# Antibody substitutions against a DUF3151 protein

A lone tryptophan sits among arginines and glutamines in a mostly helical site on the target, a DUF3151 domain-containing protein from Actinomycetes. The binder is an antibody Fv. Every structure and outcome here is computed, and none is measured.

Target: MTETHPNLLATAVRVELPSDPAFDAIREAGKDGFLEVAARYPESSLVWALLAEACLRDDRLEMSISAYAYARTGYHRGLDALRRNGWKGSGQIPWEHVPNRGFLRCLWALSVAAGRIGEVEEQQRCAQFLRDSSEEAYRALAQ

Starting design: VH: QVQLVQSGAEVKKPGASVKVSCKAFGYSFRGYQIHWVRQAPGQGLEWVGWITGLNGKTNYAQKFQGRVTMTRDTSISTAYMELSRLRSDDTAVYYCARLKEGYTDLLIWGQGTMVTVSS VL: DIQMTQSPSSVSASVGDRVTIACRASESISDELNWYQQRPGKAPQLLIYAADILQSGVPSRFSGSGSGTDFTLTINSLQPEDFATYYCQQIIKSPYTFGGGTKLEIK

The predicted pose of the binder on its target:
């Protein structure tokens, strides 16, 4: 992946998160237990991504708003984790590094949910942020 | 299969209104925006506006603000565009188009509705 | 409003030729640019999105490039079905304006 952004502070190369704290609990609980997992591991971007994605399978207003809320939550928790791990507001967040995928999935889910409610500027911002962070994630999620 | 089917051609006099329909098939109507794009004979494409399937929020190009109204009826998966105070330069083919999933790119297009405004 | 300027307005070419179509935005649109193909009497079809990503099912002879304000669509080895009108569209902000179009005609 080649990046050409003219930004003195954006020359940092890439961020790789540690394993998602909820990973094992998610595997054990299955989909019916994700709310309980989120209560135990609210810092997990992965569990919020799973909740958001499940809600997006349904186009009812309640599910669309729930998806927005879950995606927003996991997005901000992921930003917290990225900052603790050297992210300075820009740079690569590689999709091939599996622990990054919770954040990247929340970012995409947020773009989709924002579009449903007509929050077009946020939809565009999230989609662009995803692509700037990982071209591979953008291609995988935004098929 | 995913498709958009529009209402038939209309002939109108200046000053009248026209309402074009766009019926969606094969996808979750409330999950997507519908955009409207027009094309005058021999001319290029012109974006008119969008409406969300979910809650009917709209956004119109300033050129059409005050003359265009977009609505939808989720019970029949149909979007509508109404253009009032028609003039001869509103003569065009009017297209509805659905976004690519999760994007603002116009992927699925209706067949177009010719609206002719003549005295 | 963001003005989208396409050039040339028309081009004559032969099957097998390479053709390049330019699109320029009046202000930066990052990579938020789409290309559409419109055959006579038909609705437009999405060809390229995000400046350089081919829509599913689009032949690899099509490619897009550019970012910021200057973009190009390239068609390598033209086929008979490629004779159509091509439009760029910016999708960064409303109104989502199109370029004026480029008509590709058989020579």
């Amino acid at each position: 992946m080649t990046e050409t952004h003219p930004n003195l502070l954006a020359t940092a190369v890439r961020v790789e998160l540690p394993s998602d704290p909820a990973f094992d609990a998610i595997r054990e609980a299955g989909k019916d237990g994700f709310l309980e997992v989120a209560a135990r591991y609210p810092e997990s971007s992965l569990v919020w991504a799973l909740l958001a994605e499940a809600c997006l399978r349904d186009d009812r207003l309640e599910m669309s708003i729930s998806a927005y809320a879950y995606a927003r939550t996991g997005y901000h928790r992921g930003l917290d984790a990225l900052r603790r791990n050297g992210w300075k507001g820009s740079g690569q967040i590689p999709w091939e590094h599996v622990p990054n995928r919770g954040f990247l999935r929340c970012l995409w889910a947020l773009s989709v949910a924002a579009g449903r409610i007509g929050e077009v500027e946020e939809q565009q911002r999230c989609a662009q942020f995803l692509r700037d962070s990982s071209e591979e994630a953008y291609r995988a999620l935004a098929q | 299969q995913v498709q958009l089917v529009q209402s038939g051609a209309e002939v109108k006099k200046p000053g009248a209104s026209v309402k074009v329909s766009c019926k969606a098939f094969g996808y979750s109507f409330r999950g997507y925006q519908i955009h409207w794009v027009r094309q005058a004979p021999g001319q290029g494409l012109e974006w008119v506006g969008w409406i969300t399937g979910l809650n009917g929020k709209t956004n119109y190009a300033q050129k059409f603000q005050g003359r265009v109204t977009m609505t939808r009826d989720t019970s029949i998966s149909t979007a509508y565009m109404e253009l009032s105070r028609l003039r001869s330069d509103d003569t065009a083919v009017y297209y509805c188009a659905r976004l690519k999933e999760g994007y603002t790119d116009l992927l699925i297009w209706g067949q177009g509705t010719m609206v002719t405004v003549s005295s | 409003d963001i003005q989208m300027t396409q050039s040339p307005s028309s081009v004559s070419a032969s099957v097998g030729d390479r053709v390049t179509i330019a699109c320029r935005a009046s202000e930066s649109i990052s990579d938020e640019l789409n290309w559409y193909q419109q055959r006579p009497g038909k609705a437009p079809q999405l060809l390229i999105y995000a400046a350089d990503i081919l829509q599913s099912g689009v032949p690899s002879r099509f490619s897009g490039s550019g970012s910021g304000t200057d973009f190009t669509l390239t068609i390598n080895s033209l086929q008979p079905e490629d004779f159509a009108t091509y439009y760029c569209q910016q999708i960064i902000k409303s109104p989502y304006t199109f370029g004026g179009g480029t008509k590709l005609e058989i020579k």

Numbering runs sequentially along each chain, without an antibody numbering scheme.

## Mutant 1

Heavy-chain Lys57, in CDR-H2, rests against target Gly118 and hydrogen-bonds to its backbone. What does Lys57Leu do to predicted affinity?

It reduces it sharply, so the starting design stays. No reliable pose emerges, but leucine's inability to donate that hydrogen bond may contribute.

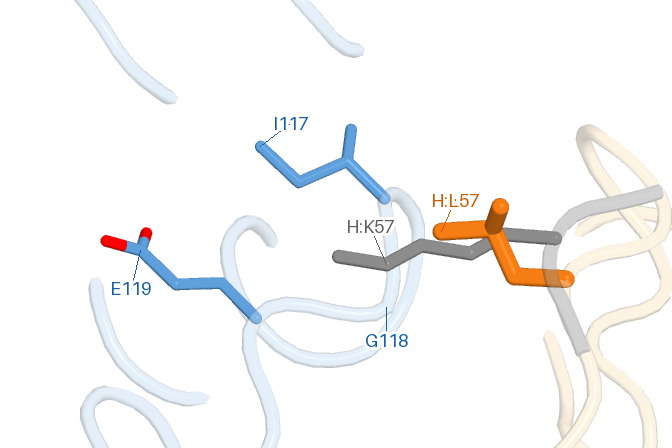
Heavy-chain Lys57Leu near target Gly118, with the old side chain gray, the new one orange and target residues blue. Here and below, any dashes link polar atoms that lie close in one sampled model; a bond that most other predictions lack is treated as absent in the text.

## Mutant 2

Heavy-chain Gly31 (CDR-H1) grazes target Asp59 and Arg116, while light-chain Asp31 (CDR-L1) forms a salt bridge with target Arg131. Is heavy-chain Gly31Lys with light-chain Asp31Thr a downgrade?

No, it is a large predicted upgrade, and both are kept. The lysine hydrogen-bonds to target Arg57's backbone and lies against Asp59 and the like-charged Arg116. The threonine hydrogen-bonds to target Arg131. These contacts may outweigh the lost salt bridges, including heavy-chain Arg30's to target Asp59, though neither substitution can be credited alone.

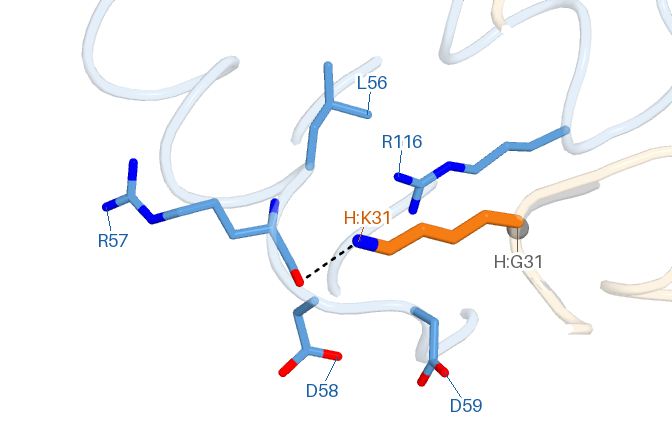
Heavy-chain Gly31Lys beside target Arg57, Asp59 and Arg116.

## Mutant 3

Light-chain Glu32, in CDR-L1, brushes target Gln124 and Gln128. Is Glu32Gln likely to make the binder stickier?

Yes, tighter binding is predicted, and the substitution is carried forward. Glutamine removes a negative charge but makes the same faint contacts, which leave the gain unexplained.

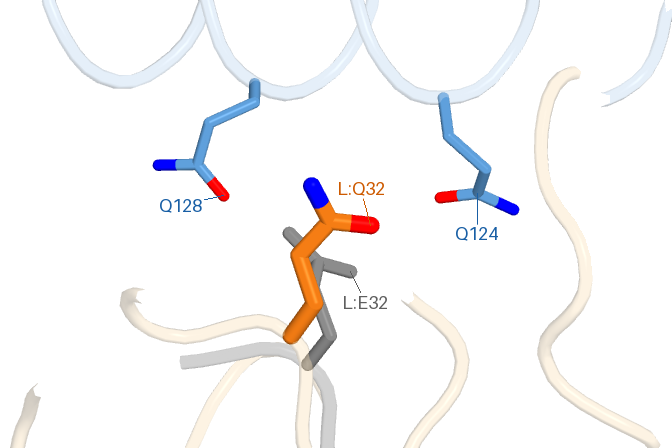
Light-chain Glu32Gln near target Gln124 and Gln128.

## Mutant 4

Heavy-chain Asn55, in CDR-H2, just reaches target Arg116 and Ile117. What is the predicted effect of Asn55Thr on binding?

Neutral, so asparagine stays. Threonine only skims target Leu61, apparently exchanging one marginal fit for another.

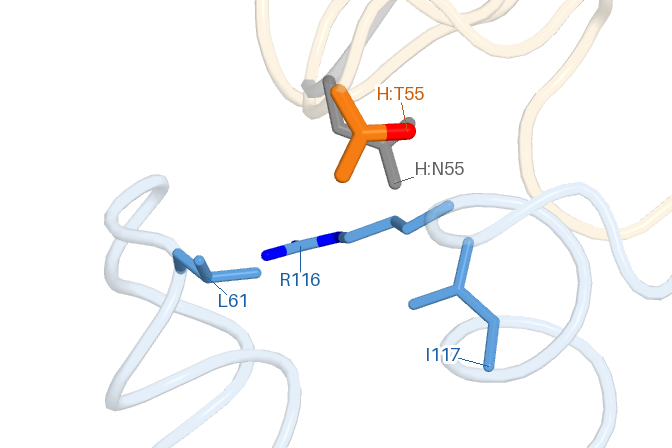
Heavy-chain Asn55Thr with target Leu61, Arg116 and Ile117.

## Mutant 5

The backbone of heavy-chain Gly102, in CDR-H3, hydrogen-bonds to target Ser111 and Gln123. Light-chain Thr31 hydrogen-bonds to target Gln128 and Arg131. Is heavy-chain Gly102Pro with light-chain Thr31Ser a gain, a loss or neutral?

It is a large predicted loss, and both are dropped. Proline meets target Trp108 and Ala127 but loses the Ser111 bond, while serine gives up threonine's bonds. Heavy-chain Tyr103 also stops packing against target Trp108 and Ala142. Either substitution could be responsible.

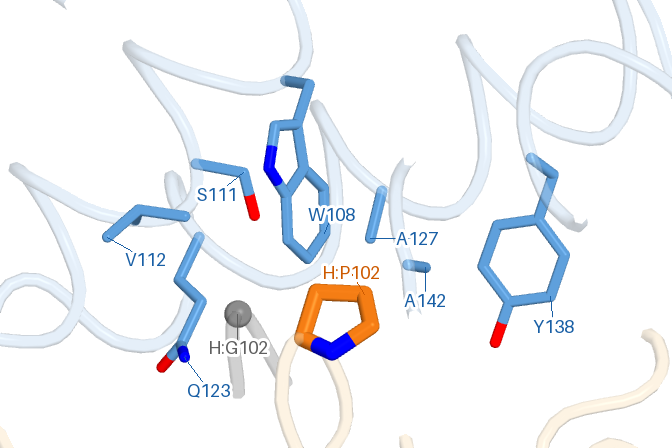
Heavy-chain Gly102Pro among target Trp108, Ser111, Gln123 and Ala127.

## Mutant 6

Heavy-chain Asn55 lightly touches target Arg116 and Ile117, as light-chain Ser30 does target Gln128. Light-chain Ala50 (CDR-L2) rests on target Tyr138 and bonds through its backbone to Arg131. What do heavy-chain Asn55Ile and light-chain Ser30Gln and Ala50Tyr do to modelled affinity?

They leave it about the same, and none is kept. Isoleucine packs against target Ile117 and glutamine against Gln128, while tyrosine hydrogen-bonds to target Ala127 and Gln128. Losses elsewhere, including light-chain Thr31's bond to target Arg131, may cancel these additions.

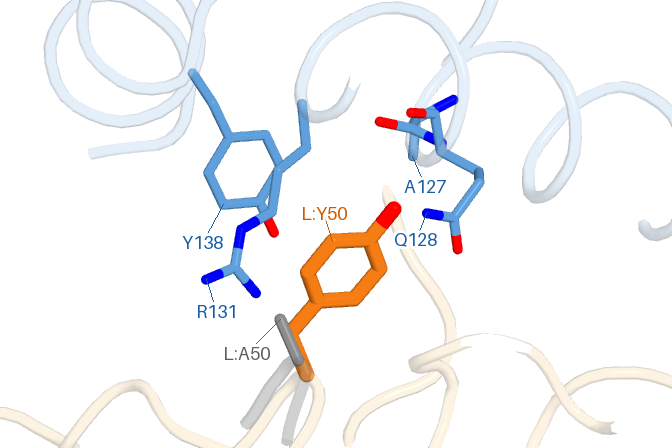
Light-chain Ala50Tyr beside target Ala127, Gln128, Arg131 and Tyr138.

## Mutant 7

Heavy-chain Gly102 bonds to target Ser111 and Gln123. Is Gly102Pro alone a downgrade from the best design so far?

Yes, a severe one is predicted, so glycine remains. Only the bond to target Gln123 survives. Proline lacks a backbone NH and restricts the loop's shape, and either could cost the Ser111 bond.

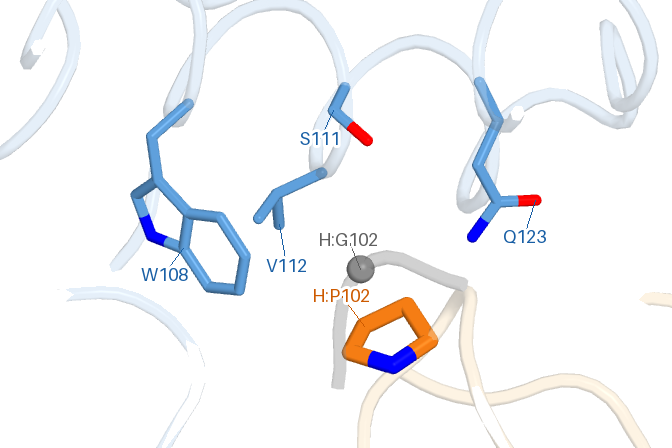
Heavy-chain Gly102Pro near target Ser111 and Gln123.

## Mutant 8

Heavy-chain Leu54 (CDR-H2) nestles against target Leu61, Arg116 and Ile117. Heavy-chain Tyr103 (CDR-H3) contacts target Trp108, Ala127, Tyr138 and Ala142, and light-chain Ala50 meets target Arg131 and Tyr138. Are heavy-chain Leu54Glu and Tyr103Val with light-chain Ala50Lys likely to tighten binding?

No, much weaker binding is predicted, and all are discarded. Without a dependable pose, explanations are tentative: glutamate brings charge to a greasy patch, and lysine may repel target Arg131.

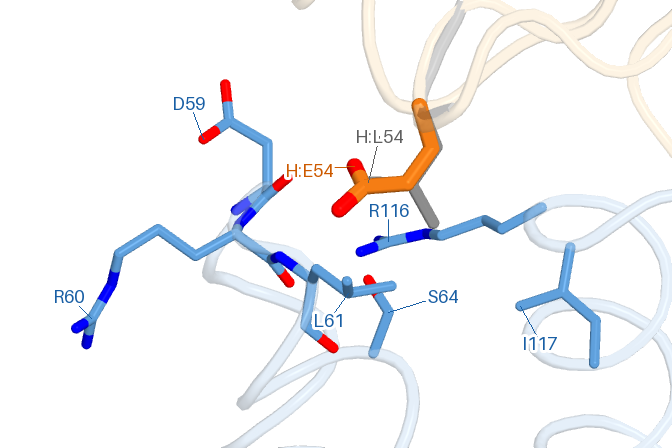
Heavy-chain Leu54Glu, laid onto the earlier design's pose, near target Leu61, Arg116 and Ile117.

## Mutant 9

Heavy-chain Gly102Leu adds bulk where glycine bonds to target Ser111 and Gln123. What is its computed effect on binding?

Strongly negative, so it is dropped. Leucine lies against target Tyr138 and Ala142 without those bonds, and heavy-chain Tyr103 shifts from target Trp108 toward Gln124. With these neighbours, the loop seems to fit leucine only by rearranging.

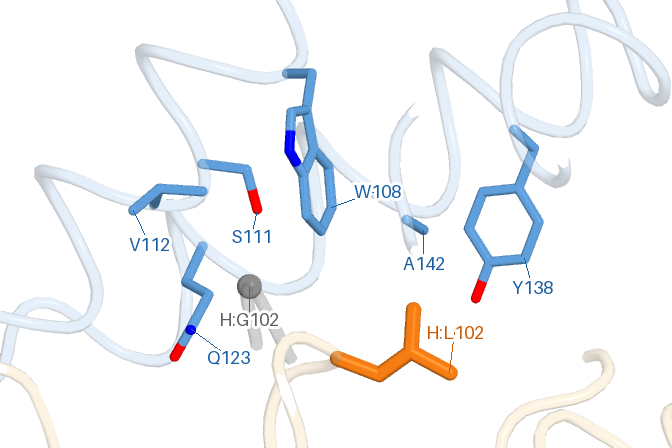
Heavy-chain Gly102Leu among target Trp108, Ser111, Tyr138 and Ala142.

## Mutant 10

Heavy-chain Asn55 sits at the fringe of target Arg116 and Ile117. Does Asn55Gln count as gain, loss or neutral?

The prediction is neutral, and asparagine stays. The longer glutamine packs against target Ile117 and bonds to its backbone, while heavy-chain Glu101 gains a salt bridge to target Arg116. The contacts do not explain why no benefit follows.

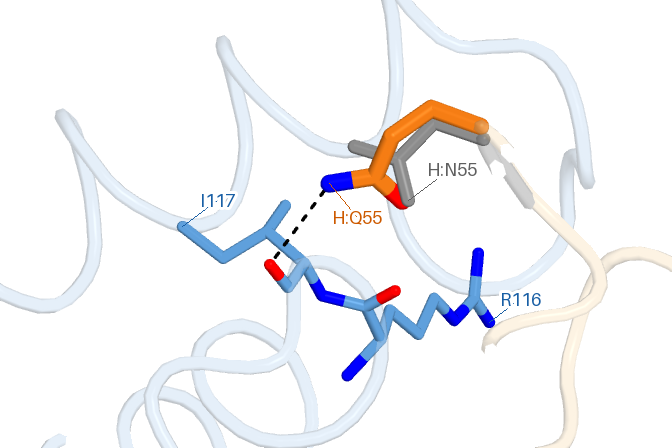
Heavy-chain Asn55Gln beside target Arg116 and Ile117.

## Mutant 11

Heavy-chain Thr52, in CDR-H2, skirts the target from Gly115 to Gly118. What does Thr52Ser do to expected affinity?

It lowers it greatly, so threonine stays. Serine's new hydrogen bond to target Arg116's backbone does not account for this. Perhaps threonine's methyl group helps hold the loop in shape.

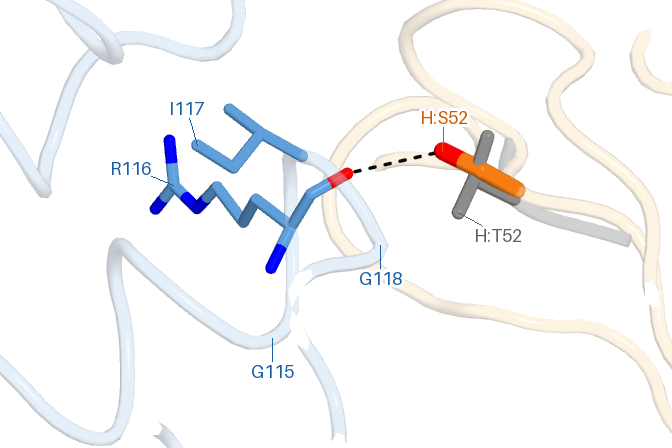
Heavy-chain Thr52Ser alongside target Gly115 through Gly118.

## Mutant 12

Heavy-chain Gly102 bonds to target Ser111 and Gln123. Light-chain Tyr49 (framework) grazes target Tyr138 and Ala142, and light-chain Tyr96 (CDR-L3) brushes target Val120. Is heavy-chain Gly102Leu with light-chain Tyr49Arg and Tyr96Phe a downgrade?

No, it is predicted to be a lateral move, and none is adopted. Leucine packs against target Trp108 and Ala142, arginine hydrogen-bonds to target Tyr138 and Ala142, and phenylalanine rests on target Val120. Since leucine alone fares badly, the light-chain pair appears to compensate.

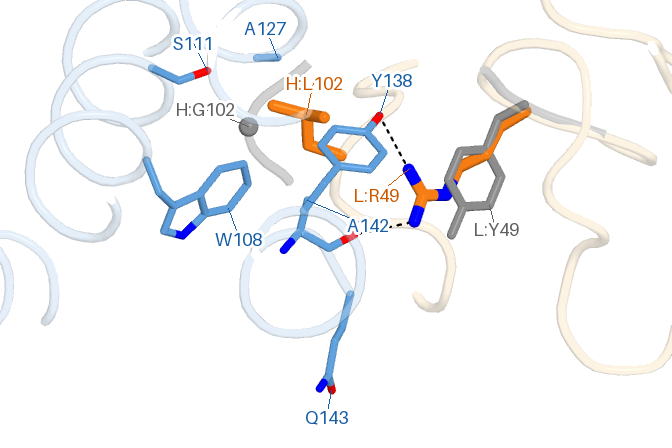
Heavy-chain Gly102Leu and light-chain Tyr49Arg near target Trp108, Tyr138 and Ala142, with the old binder laid onto the new pose.

## Mutant 13

Heavy-chain Leu99, in CDR-H3, scarcely reaches target Gln123. Is Leu99Asn likely to make the binder stickier?

Yes, predicted binding improves, and asparagine is kept. Its own contact remains faint, but heavy-chain Glu101 forms a salt bridge with target Arg116, and heavy-chain Thr104 and light-chain Gln32 gain hydrogen bonds to target Gln124. The benefit may come indirectly, through loop positioning.

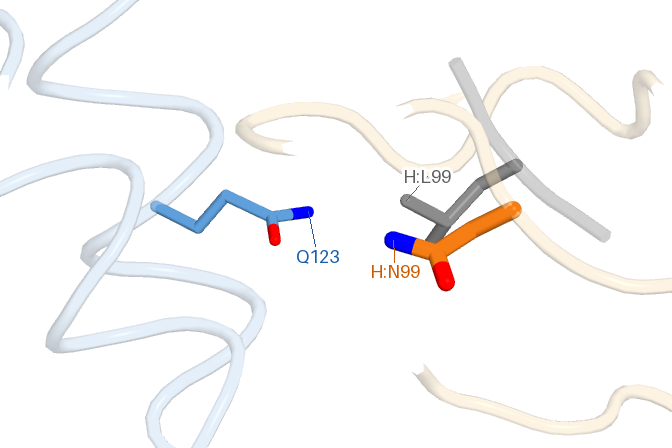
Heavy-chain Leu99Asn near target Gln123.

## Mutant 14

Heavy-chain Tyr103 packs among target Trp108, Ala127, Tyr138 and Ala142, with hydrogen bonds to Gln123, Tyr138 and Ala142. Heavy-chain Thr104 bonds to target Gln124, which light-chain Ile92 (CDR-L3) grazes. Are heavy-chain Tyr103Val and Thr104Val with light-chain Ile92Lys a gain, a loss or neutral?

They are a predicted gain, and all are kept. Heavy-chain Val103 retains only the packing against target Trp108. At target Gln124, heavy-chain Val104 preserves the packing and backbone bond, while the lysine hardly makes contact. These sparser contacts neither explain the gain nor single out a substitution.

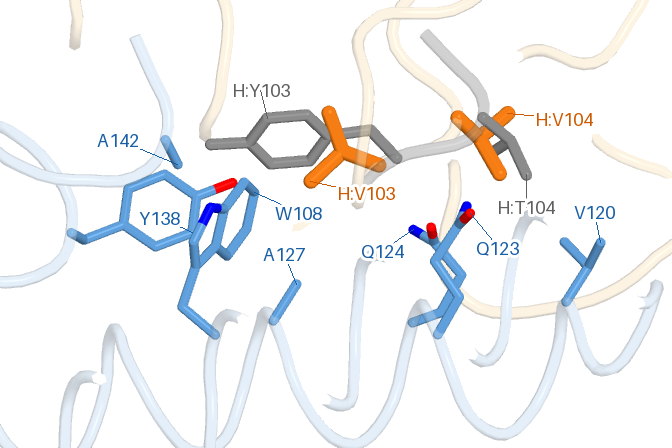
Heavy-chain Tyr103Val and Thr104Val among target Trp108, Gln124 and Tyr138.

## What this target wants

Mutant 14 is the best overall, with far better predicted binding than the start. It carries heavy-chain Gly31Lys, Leu99Asn, Tyr103Val and Thr104Val, and light-chain Asp31Thr, Glu32Gln and Ile92Lys.

Final design: VH: QVQLVQSGAEVKKPGASVKVSCKAFGYSFRKYQIHWVRQAPGQGLEWVGWITGLNGKTNYAQKFQGRVTMTRDTSISTAYMELSRLRSDDTAVYYCARNKEGVVDLLIWGQGTMVTVSS VL: DIQMTQSPSSVSASVGDRVTIACRASESISTQLNWYQQRPGKAPQLLIYAADILQSGVPSRFSGSGSGTDFTLTINSLQPEDFATYYCQQIKKSPYTFGGGTKLEIK

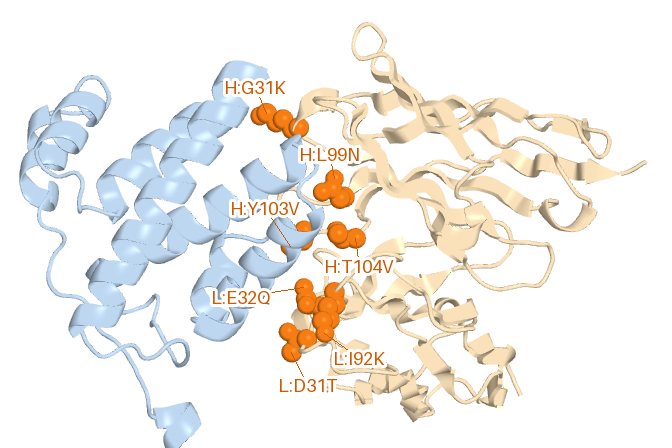
The final complex, with the target pale blue, the binder pale orange and side chains that differ from the start as orange spheres.

In the heavy chain, the predictions favor tiny Gly102 beside target Ser111, small polar Asn99 near target Gln123, and branched Thr52 and long, basic Lys57 near target Gly118. In the light chain, they favor neutral Gln32 facing target Gln124 and Gln128. Single substitutions support each preference.

Evidence from combinations is weaker. It favors heavy-chain Lys31 near target Asp59, hydrophobic heavy-chain Leu54 against target Leu61, heavy-chain valines at 103 and 104 against target Trp108 and Gln124, and hydrogen-bonding light-chain Thr31 at target Arg131.

In the heavy chain, the predictions disfavor serine at 52, leucine at 57, and proline or uncompensated leucine at 102. Position 55 tolerates the substitutions tried without rewarding them, even when they add contacts.